A tryptophan on one of the target's helices lies against the nanobody's CDR3 loop, in a site that mixes hydrophobic and charged side chains. The target is an XRE family transcriptional regulator from Enterobacteriaceae.

Target sequence: MTGWELRIWRKSMLWSREKAAREFGVTQRTWHAWENAVQVDVTVWRTTQALSVRDLLPHMQGMRKADIIRRLENELGETAEDV

Starting nanobody: QVQLQESGGGLVQPGSSLRLSCAASGFTFSNYKMHWVRQAPGKGPEWVSIIDGDGDETNYATSVKGRFSISRDNPSKTLYLQMNSLRPEDSAVYYCARGQFFQILHFLRHGDPAYRGQGTQVTVSS

Modelled complex:
């Protein structure tokens, strides 16, 4: 995961840099450095997946079981290229 | 079955405006964040904009912020992109996408059409 991809992830969550830094337990200065890095640590990548699933939770009550599984597979899916 | 159909593209001069539409069906439209993405020949795929399910919150790529406006009409299940002050570098096939970040990231890395509509061509040429 590149820093630029992390920035798009944050924008897709509709989060400010302040909100994102708080969710990850880091300073805004650290968050800014991550978004400008060539690559971020794999733990940052794993945390984005977990937070994306958490963002899905309010919408699951109205979903069929098969659709929930498919959505989770999409959020948690990875290929060798994605890690 | 999820279906997305983009329209409103065309050939325009620099500085012109266009409004793109995306007709959605086969899912509960208001429950999903919606995205615009684009791909130009010889360039990598590019994320453009997002809107939340109720339409209250939006975000944009830096390259289009202040010129483009995303909106939605949930009763008619339609997503819009108002494009103002168009530049030659905005020329691309534009896609609407229903998706989570991983699906958008897959498009950004691979250009795979699996999670988007058929697209509408925008060409900005003097």
């Amino acid at each position: 995961m590149t820093g630029w991809e992390l920035r798009i992830w944050r924008k897709s969550m509709l989060w400010s840099r302040e909100k994102a830094a708080r969710e990850f337990g880091v300073t805004q200065r650290t968050w800014h450095a991550w978004e400008n890095a060539v690559q971020v640590d794999v733990t940052v990548w794993r945390t984005t997946q977990a937070l994306s699933v958490r963002d899905l939770l309010p919408h699951m009550q109205g979903m069929r079981k098969a659709d929930i599984i498919r959505r989770l597979e999409n959020e948690l899916g990875e290929t060798a290229e994605d890690v | 079955q999820v279906q997305l159909q983009e329209s409103g593209g065309g050939l325009v001069q620099p500085g012109s405006s266009l409004r793109l539409s995306c007709a959605a069906s086969g899912f509960t439209f208001s429950n999903y964040k919606m995205h615009w993405v684009r791909q130009a020949p010889g360039k990598g795929p590019e994320w453009v904009s997002i809107i939340d399910g109720d339409g209250d919150e939006t975000n944009y790529a830096t390259s289009v912020k202040g010129r483009f406006s995303i909106s939605r009409d949930n009763p008619s299940k339609t997503l819009y992109l108002q494009m103002n002050s168009l530049r030659p570098e905005d020329s691309a096939v534009y896609y609407c996408a229903r998706g989570q970040f991983f699906q958008i990231l897959h498009f950004l890395r691979h250009g795979d059409p699996a999670y988007r509509g058929q697209g509408t061509q925008v060409t900005v040429s003097s």

Numbering runs sequentially along each chain and follows no antibody scheme. Every substitution is made in the binder, on the best design so far, called the parent. All structures and binding effects here are computed rather than measured, so they may be mistaken.

## Trial 1: CDR2 and CDR3

Q: What does Asp52Glu + Phe102Leu + Arg109Tyr do to the starting design?

A: Predicted binding is much weaker. In the parent, Asp52 touches target Leu14, Phe102 lies against target Asn74, and Arg109 forms salt bridges with target Glu5 and Asp82. Tyrosine cannot replace that charge, but the variant has no reliable modelled pose, so the cause stays open.

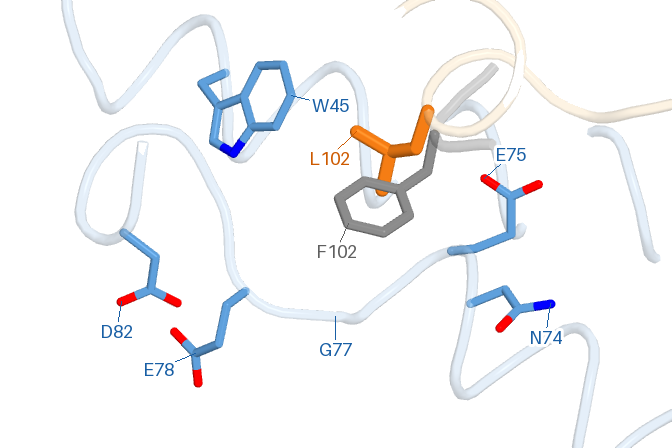
Phe102Leu near target Trp45 and Asn74, with the old side chain gray, the new one orange and target residues blue. Here and below, any dashes link polar atoms that lie close in one sampled model; the description keeps to bonds found in a majority of the models.

## Trial 2: Position 59

Q: How does Asn59Tyr fare in CDR2?

A: It is predicted to weaken binding. Asparagine touches target Lys11; tyrosine keeps that contact, adds target Leu14 and Trp15, and hydrogen bonds to the backbone of Trp15 and Ser16. These added contacts do not explain the loss.

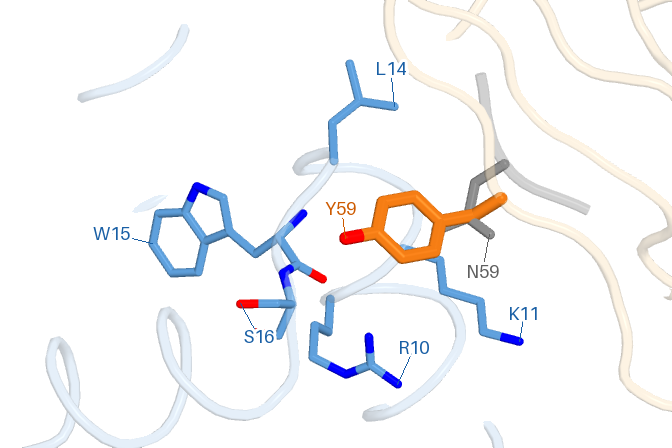
Asn59Tyr beside target Lys11, Leu14, Trp15 and Ser16.

## Trial 3: Position 50

Q: What comes of removing one carbon from CDR2 with Ile50Val?

A: Predicted binding is stronger, and Val50 is carried forward. Both side chains rest on target Ser12 and Leu14, so the smaller one may simply fit the same space more comfortably.

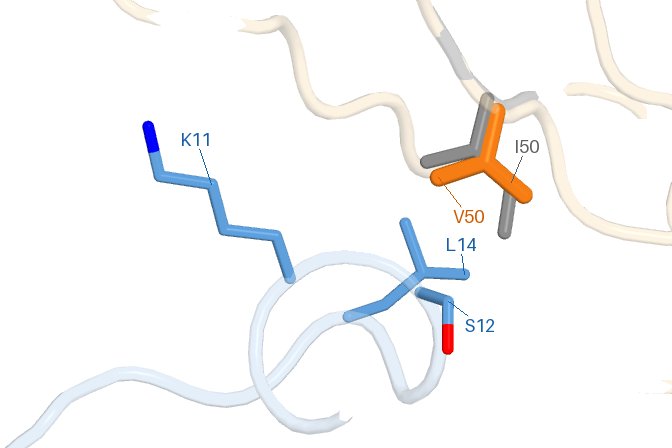
Ile50Val beside target Ser12 and Leu14.

## Trial 4: Positions 50, 52 and 99

Q: What about Val50Leu + Asp52Asn + Gly99Thr?

A: The set is predicted to diminish binding greatly. The parent's Val50 and Asp52 meet target Leu14, while the backbone of Gly99, in CDR3, hydrogen bonds to target Arg71. Crowding is possible, but the variant cannot be placed with enough confidence to tell.

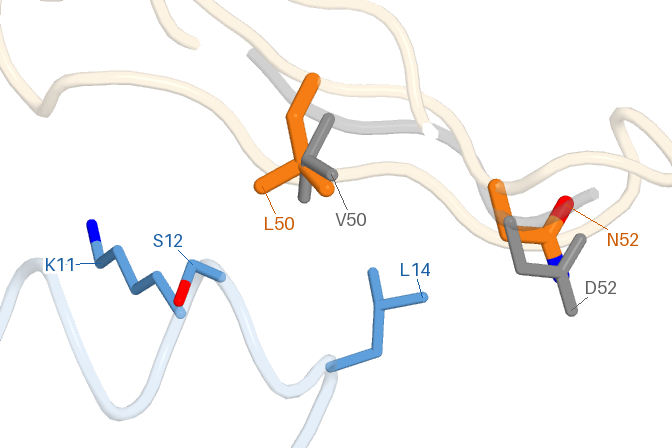
Val50Leu + Asp52Asn near target Lys11, Ser12 and Leu14.

## Trial 5: Hydrophobic residues of CDR3

Q: How does CDR3 take Phe101Tyr + Phe102Met + Leu108Tyr?

A: Predicted binding is far weaker. Binder positions 101 and 108 both lose target Ile8, and position 102 loses target Trp45 and Gly77. Poorer coverage of this hydrophobic surface is a plausible cause, though no single substitution can be blamed.

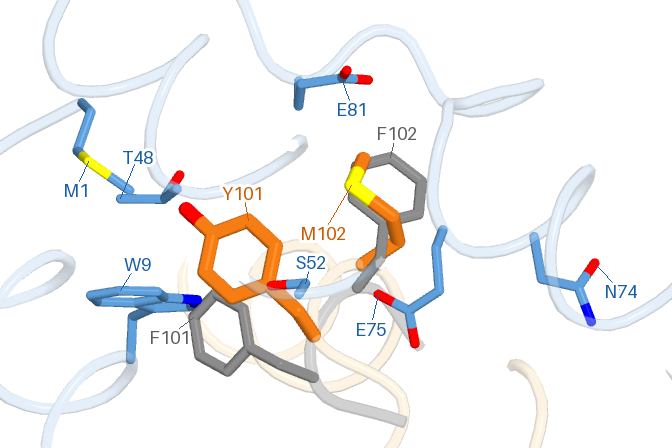
Phe101Tyr + Phe102Met with target Met1, Trp9, Asn74 and Glu75.

## Trial 6: CDR1 and CDR3

Q: Which way does Asn31Leu + Phe102Leu + His106Arg go?

A: It is predicted to boost binding and becomes the parent. In CDR1, Leu31 settles on target Gly62, which asparagine only grazes. Leu102 retains target Trp45, Asn74 and Glu75, and Arg106 reaches target Val83 where histidine has no steady partner. The credit belongs to the set, but Phe102Leu, also present in trial 1, is evidently tolerable here.

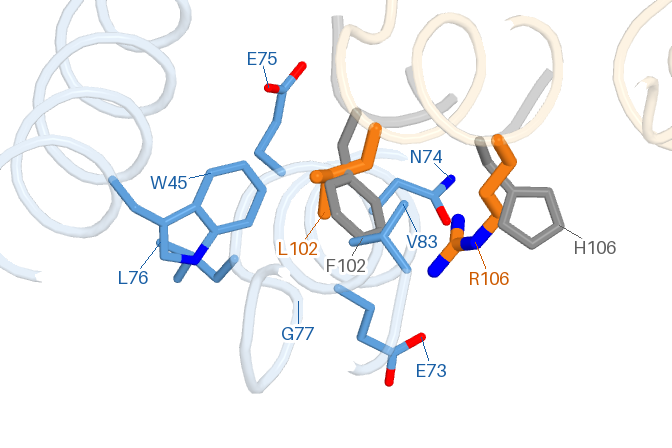
Phe102Leu + His106Arg with target Trp45, Asn74, Glu75 and Val83.

## Trial 7: Positions 101, 102 and 106

Q: What follows from Phe101Met + Leu102His + Arg106Tyr?

A: Predicted binding is much weaker. Met101 keeps target Trp9 but loses Met1 and Ile8, His102 loses target Trp45 and Asn74, and Tyr106 lets go of target Val83. As in trial 5, retreat from the hydrophobic surface may be responsible.

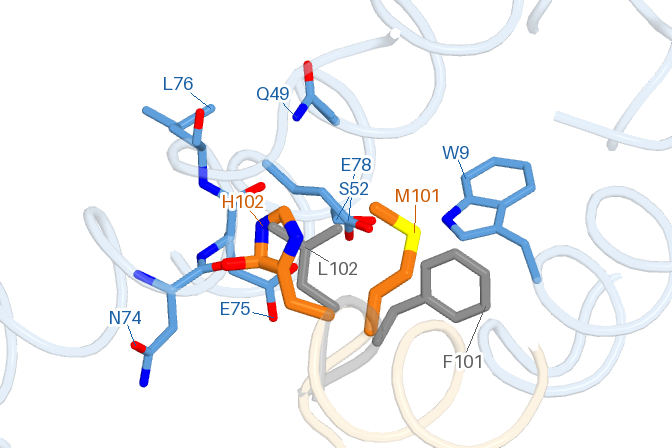
Phe101Met + Leu102His near target Trp9, Asn74 and Glu75.

## Trial 8: The CDR3 glutamines

Q: What happens with Gln100Gly + Gln103Ile?

A: The pair is predicted to strengthen binding, and both are kept. Gly100 gives up a hydrogen bond to target Asn74, while Ile103 packs against that residue, which Gln103 hardly reaches. Several contacts disappear elsewhere, so the gain is not obvious from contacts; glycine may let the loop bend more easily.

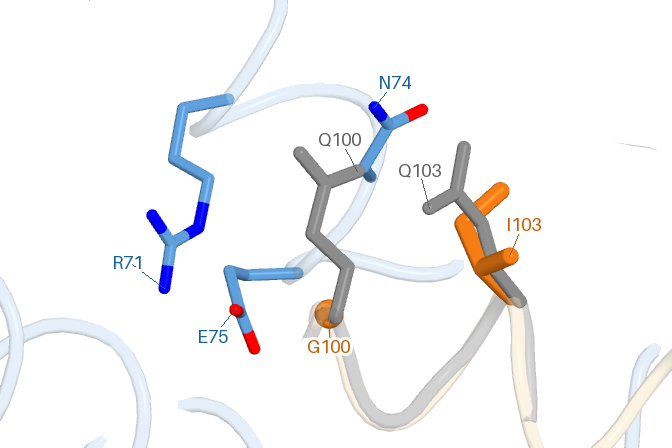
Gln100Gly + Gln103Ile with target Arg71, Asn74 and Glu75.

## Trial 9: All three loops

Q: What is the effect of Tyr32Ser + Glu57Arg + Asp112Ser?

A: Predicted binding is stronger, giving a new parent. Ser32 largely releases target Arg71, Arg57 touches target Leu14 as glutamate does, and binder position 112 has no steady contact either way. In CDR1, Gly26 and Thr28 gain hydrogen bonds to target Arg70 and Asp67, respectively. Removing the tyrosine may let that loop settle, though its effect is not isolated.

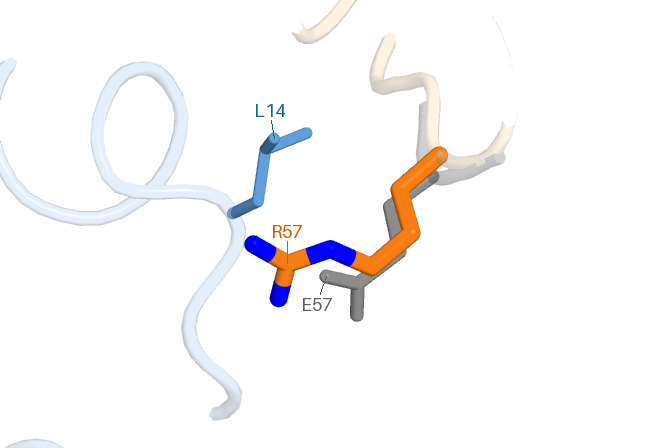
Glu57Arg beside target Leu14.

## Trial 10: Position 105

Q: How does Leu105Asp play out in CDR3?

A: It is predicted to weaken binding sharply. Leucine lies against target Glu5 and Trp45. No dependable pose emerges for aspartate, which would presumably remove hydrophobic packing and set a negative charge beside that glutamate.

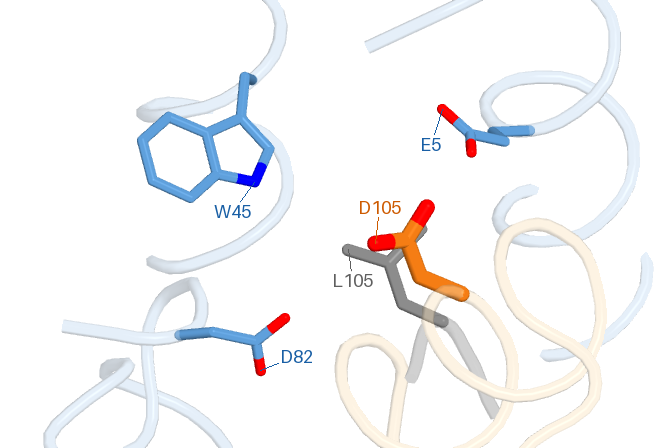
Leu105Asp near target Glu5, Trp45 and Asp82.

## Trial 11: Lysines in CDR1 and CDR2

Q: What does Phe27Lys + Thr28Lys + Asp52Lys bring?

A: Predicted binding is weaker. Lys27 loses a marginal contact with target Asp67, and Lys28 trades threonine's hydrogen bonds to that residue for one to the backbone of target Gly62. Lys52 still touches target Leu14. Binder Gly26 and Leu31 also lose contacts, suggesting that CDR1 is unsettled.

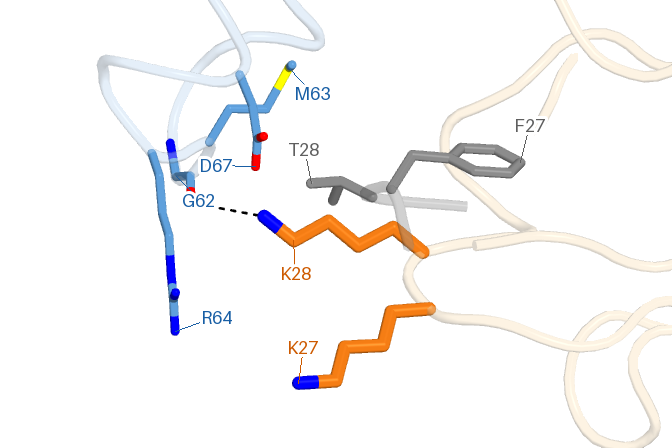
Phe27Lys + Thr28Lys with target Gly62, Met63 and Asp67.

## Trial 12: Position 52

Q: And an aromatic ring in CDR2, through Asp52Phe?

A: This is predicted to diminish binding. The ring keeps target Leu14 and adds Met13, but binder His35 loses target Ser12 and binder Val50 loses target Leu14. Its bulk may displace its neighbours.

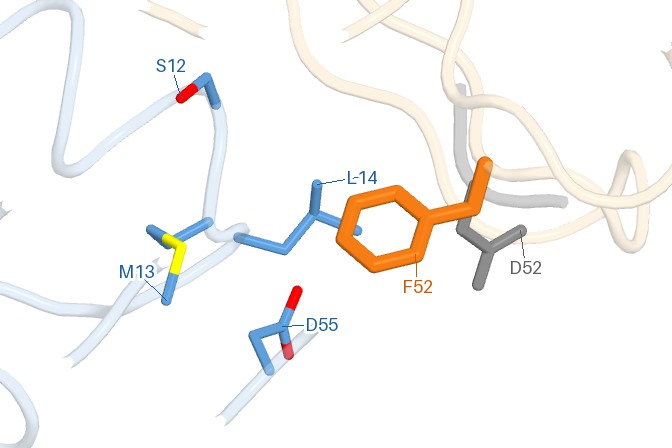
Asp52Phe with target Ser12, Met13, Leu14 and Asp55.

## Trial 13: Position 102

Q: What does shortening a CDR3 side chain with Leu102Val do?

A: Predicted binding is weaker. Valine retains target Asn74 and Glu75 but loses Trp45, Gly77, Glu78 and Asp82, along with the backbone hydrogen bond to Asn74. It seems too short to span a gap that both leucine and phenylalanine bridge.

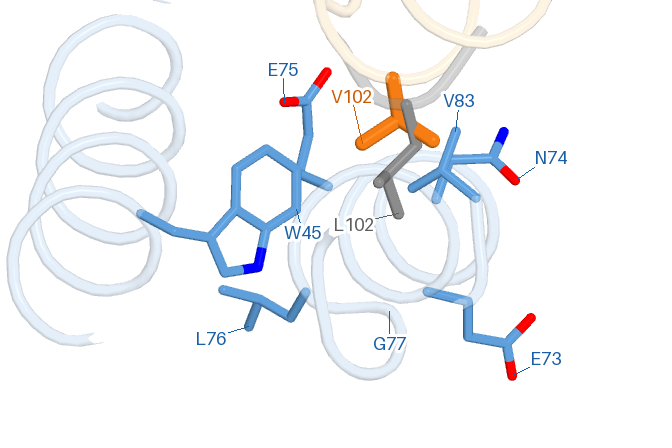
Leu102Val near target Trp45, Asn74, Glu75 and Gly77.

## Trial 14: Positions 32, 101 and 105

Q: Where does Ser32Phe + Phe101Asp + Leu105Asn lead?

A: To much weaker predicted binding, with a shifted pose. Asp101 loses all of phenylalanine's contacts, including target Ile8, Trp9 and Trp45. Asn105 leaves target Trp45 and only brushes Glu5, while Phe32, like serine, scarcely meets target Arg71. The small polar replacements probably suit the hydrophobic patch poorly.

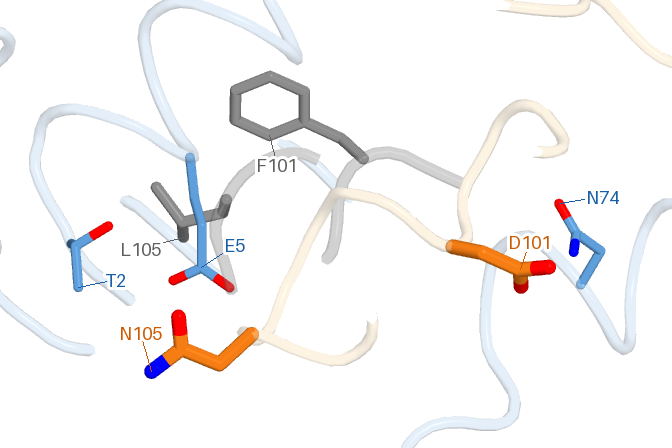
Phe101Asp + Leu105Asn near target Thr2, Glu5 and Asn74, with the old binder laid onto the new pose.

## Trial 15: Position 101

Q: What does Phe101Arg do by itself?

A: It is predicted to weaken binding. Arginine keeps target Trp9 and the backbone hydrogen bonds, and even adds bonds, but exchanges target Ile8 and Trp45 for Thr48 and Gln49. Binder Thr28 also loses target Asp67. The new polar contacts apparently cannot repay the ring's packing.

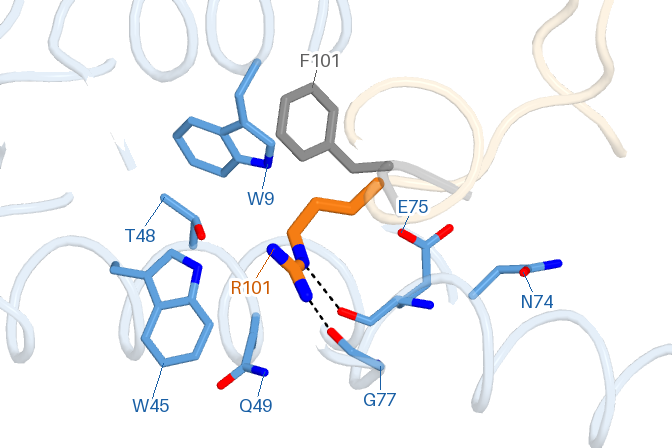
Phe101Arg with target Trp9, Trp45, Thr48 and Gln49.

## Trial 16: Position 106

Q: How does Arg106Lys compare in CDR3?

A: Predicted binding is about the same, and the parent keeps arginine. Both residues form a salt bridge with target Asp82, while a hydrogen bond moves from the backbone of target Gly77 to that of Ala80. The shared charge may matter more than the shape.

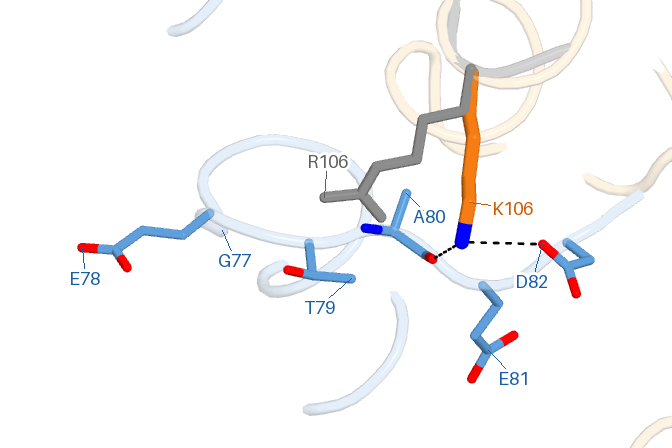
Arg106Lys with target Gly77, Ala80 and Asp82.

## Trial 17: Positions 99, 100 and 105

Q: What results from Gly99Asp + Gly100Tyr + Leu105Met in CDR3?

A: Predicted binding is far weaker. Where the glycines only skim the target, Asp99 forms a salt bridge with target Arg71 and Tyr100 contacts target Arg71, Asn74 and Val83. However, Met105 swaps target Trp45 for Ile8, and CDR1 loses its hydrogen bonds to target Asp67 and Arg70. Those losses may outweigh the gains.

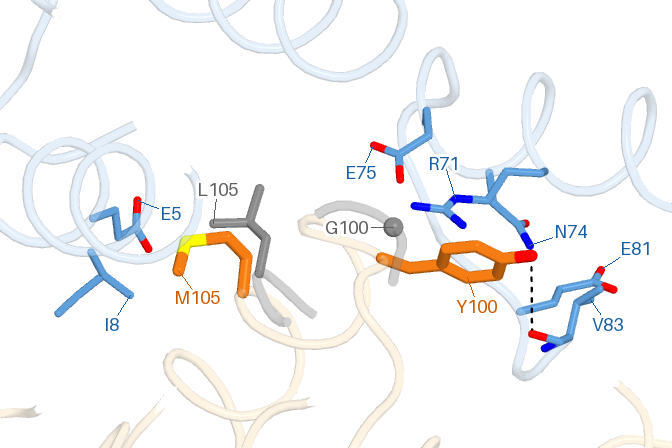
Gly100Tyr + Leu105Met with target Glu5, Ile8, Arg71 and Asn74.

## What the target wants

The best design is the one from trial 9, with far stronger predicted binding than the start and a confidently modelled interface. It carries Asn31Leu + Tyr32Ser + Ile50Val + Glu57Arg + Gln100Gly + Phe102Leu + Gln103Ile + His106Arg + Asp112Ser.

Final sequence: QVQLQESGGGLVQPGSSLRLSCAASGFTFSLSKMHWVRQAPGKGPEWVSVIDGDGDRTNYATSVKGRFSISRDNPSKTLYLQMNSLRPEDSAVYYCARGGFLIILRFLRHGSPAYRGQGTQVTVSS

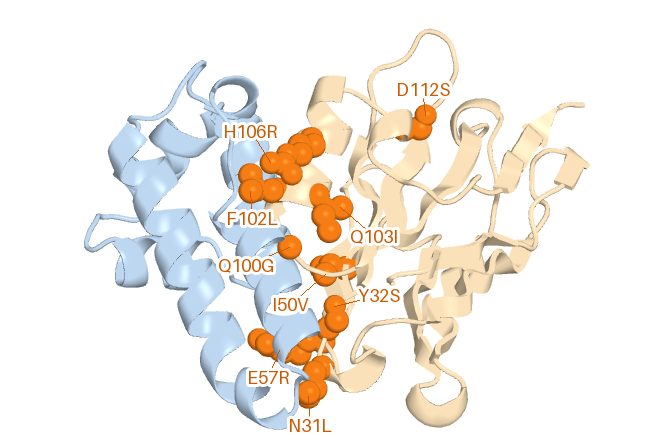
The final complex, with the target pale blue, the binder pale orange and side chains that differ from the start as orange spheres.

The predictions favor a hydrophobic CDR3 core: Phe101 against target Ile8, Trp9 and Trp45, with leucines at binder positions 102 and 105 also reaching Trp45. Around it, they favor positive side chains at binder positions 106, 109 and 33, paired with target Asp82, Glu5 and Asp55, although Lys33 itself goes untested.

Compact residues appear to suit binder positions 50 and 52, beside target Leu14. Evidence from combined substitutions also supports small residues at binder positions 32, 99 and 100, aliphatic ones at 31 and 103, and Thr28 hydrogen bonded to target Asp67.

In the binder, the predictions discourage charge at 101, aspartate at 105, a shorter side chain at 102, and aromatic bulk at 52 or 59, even where that bulk adds contacts.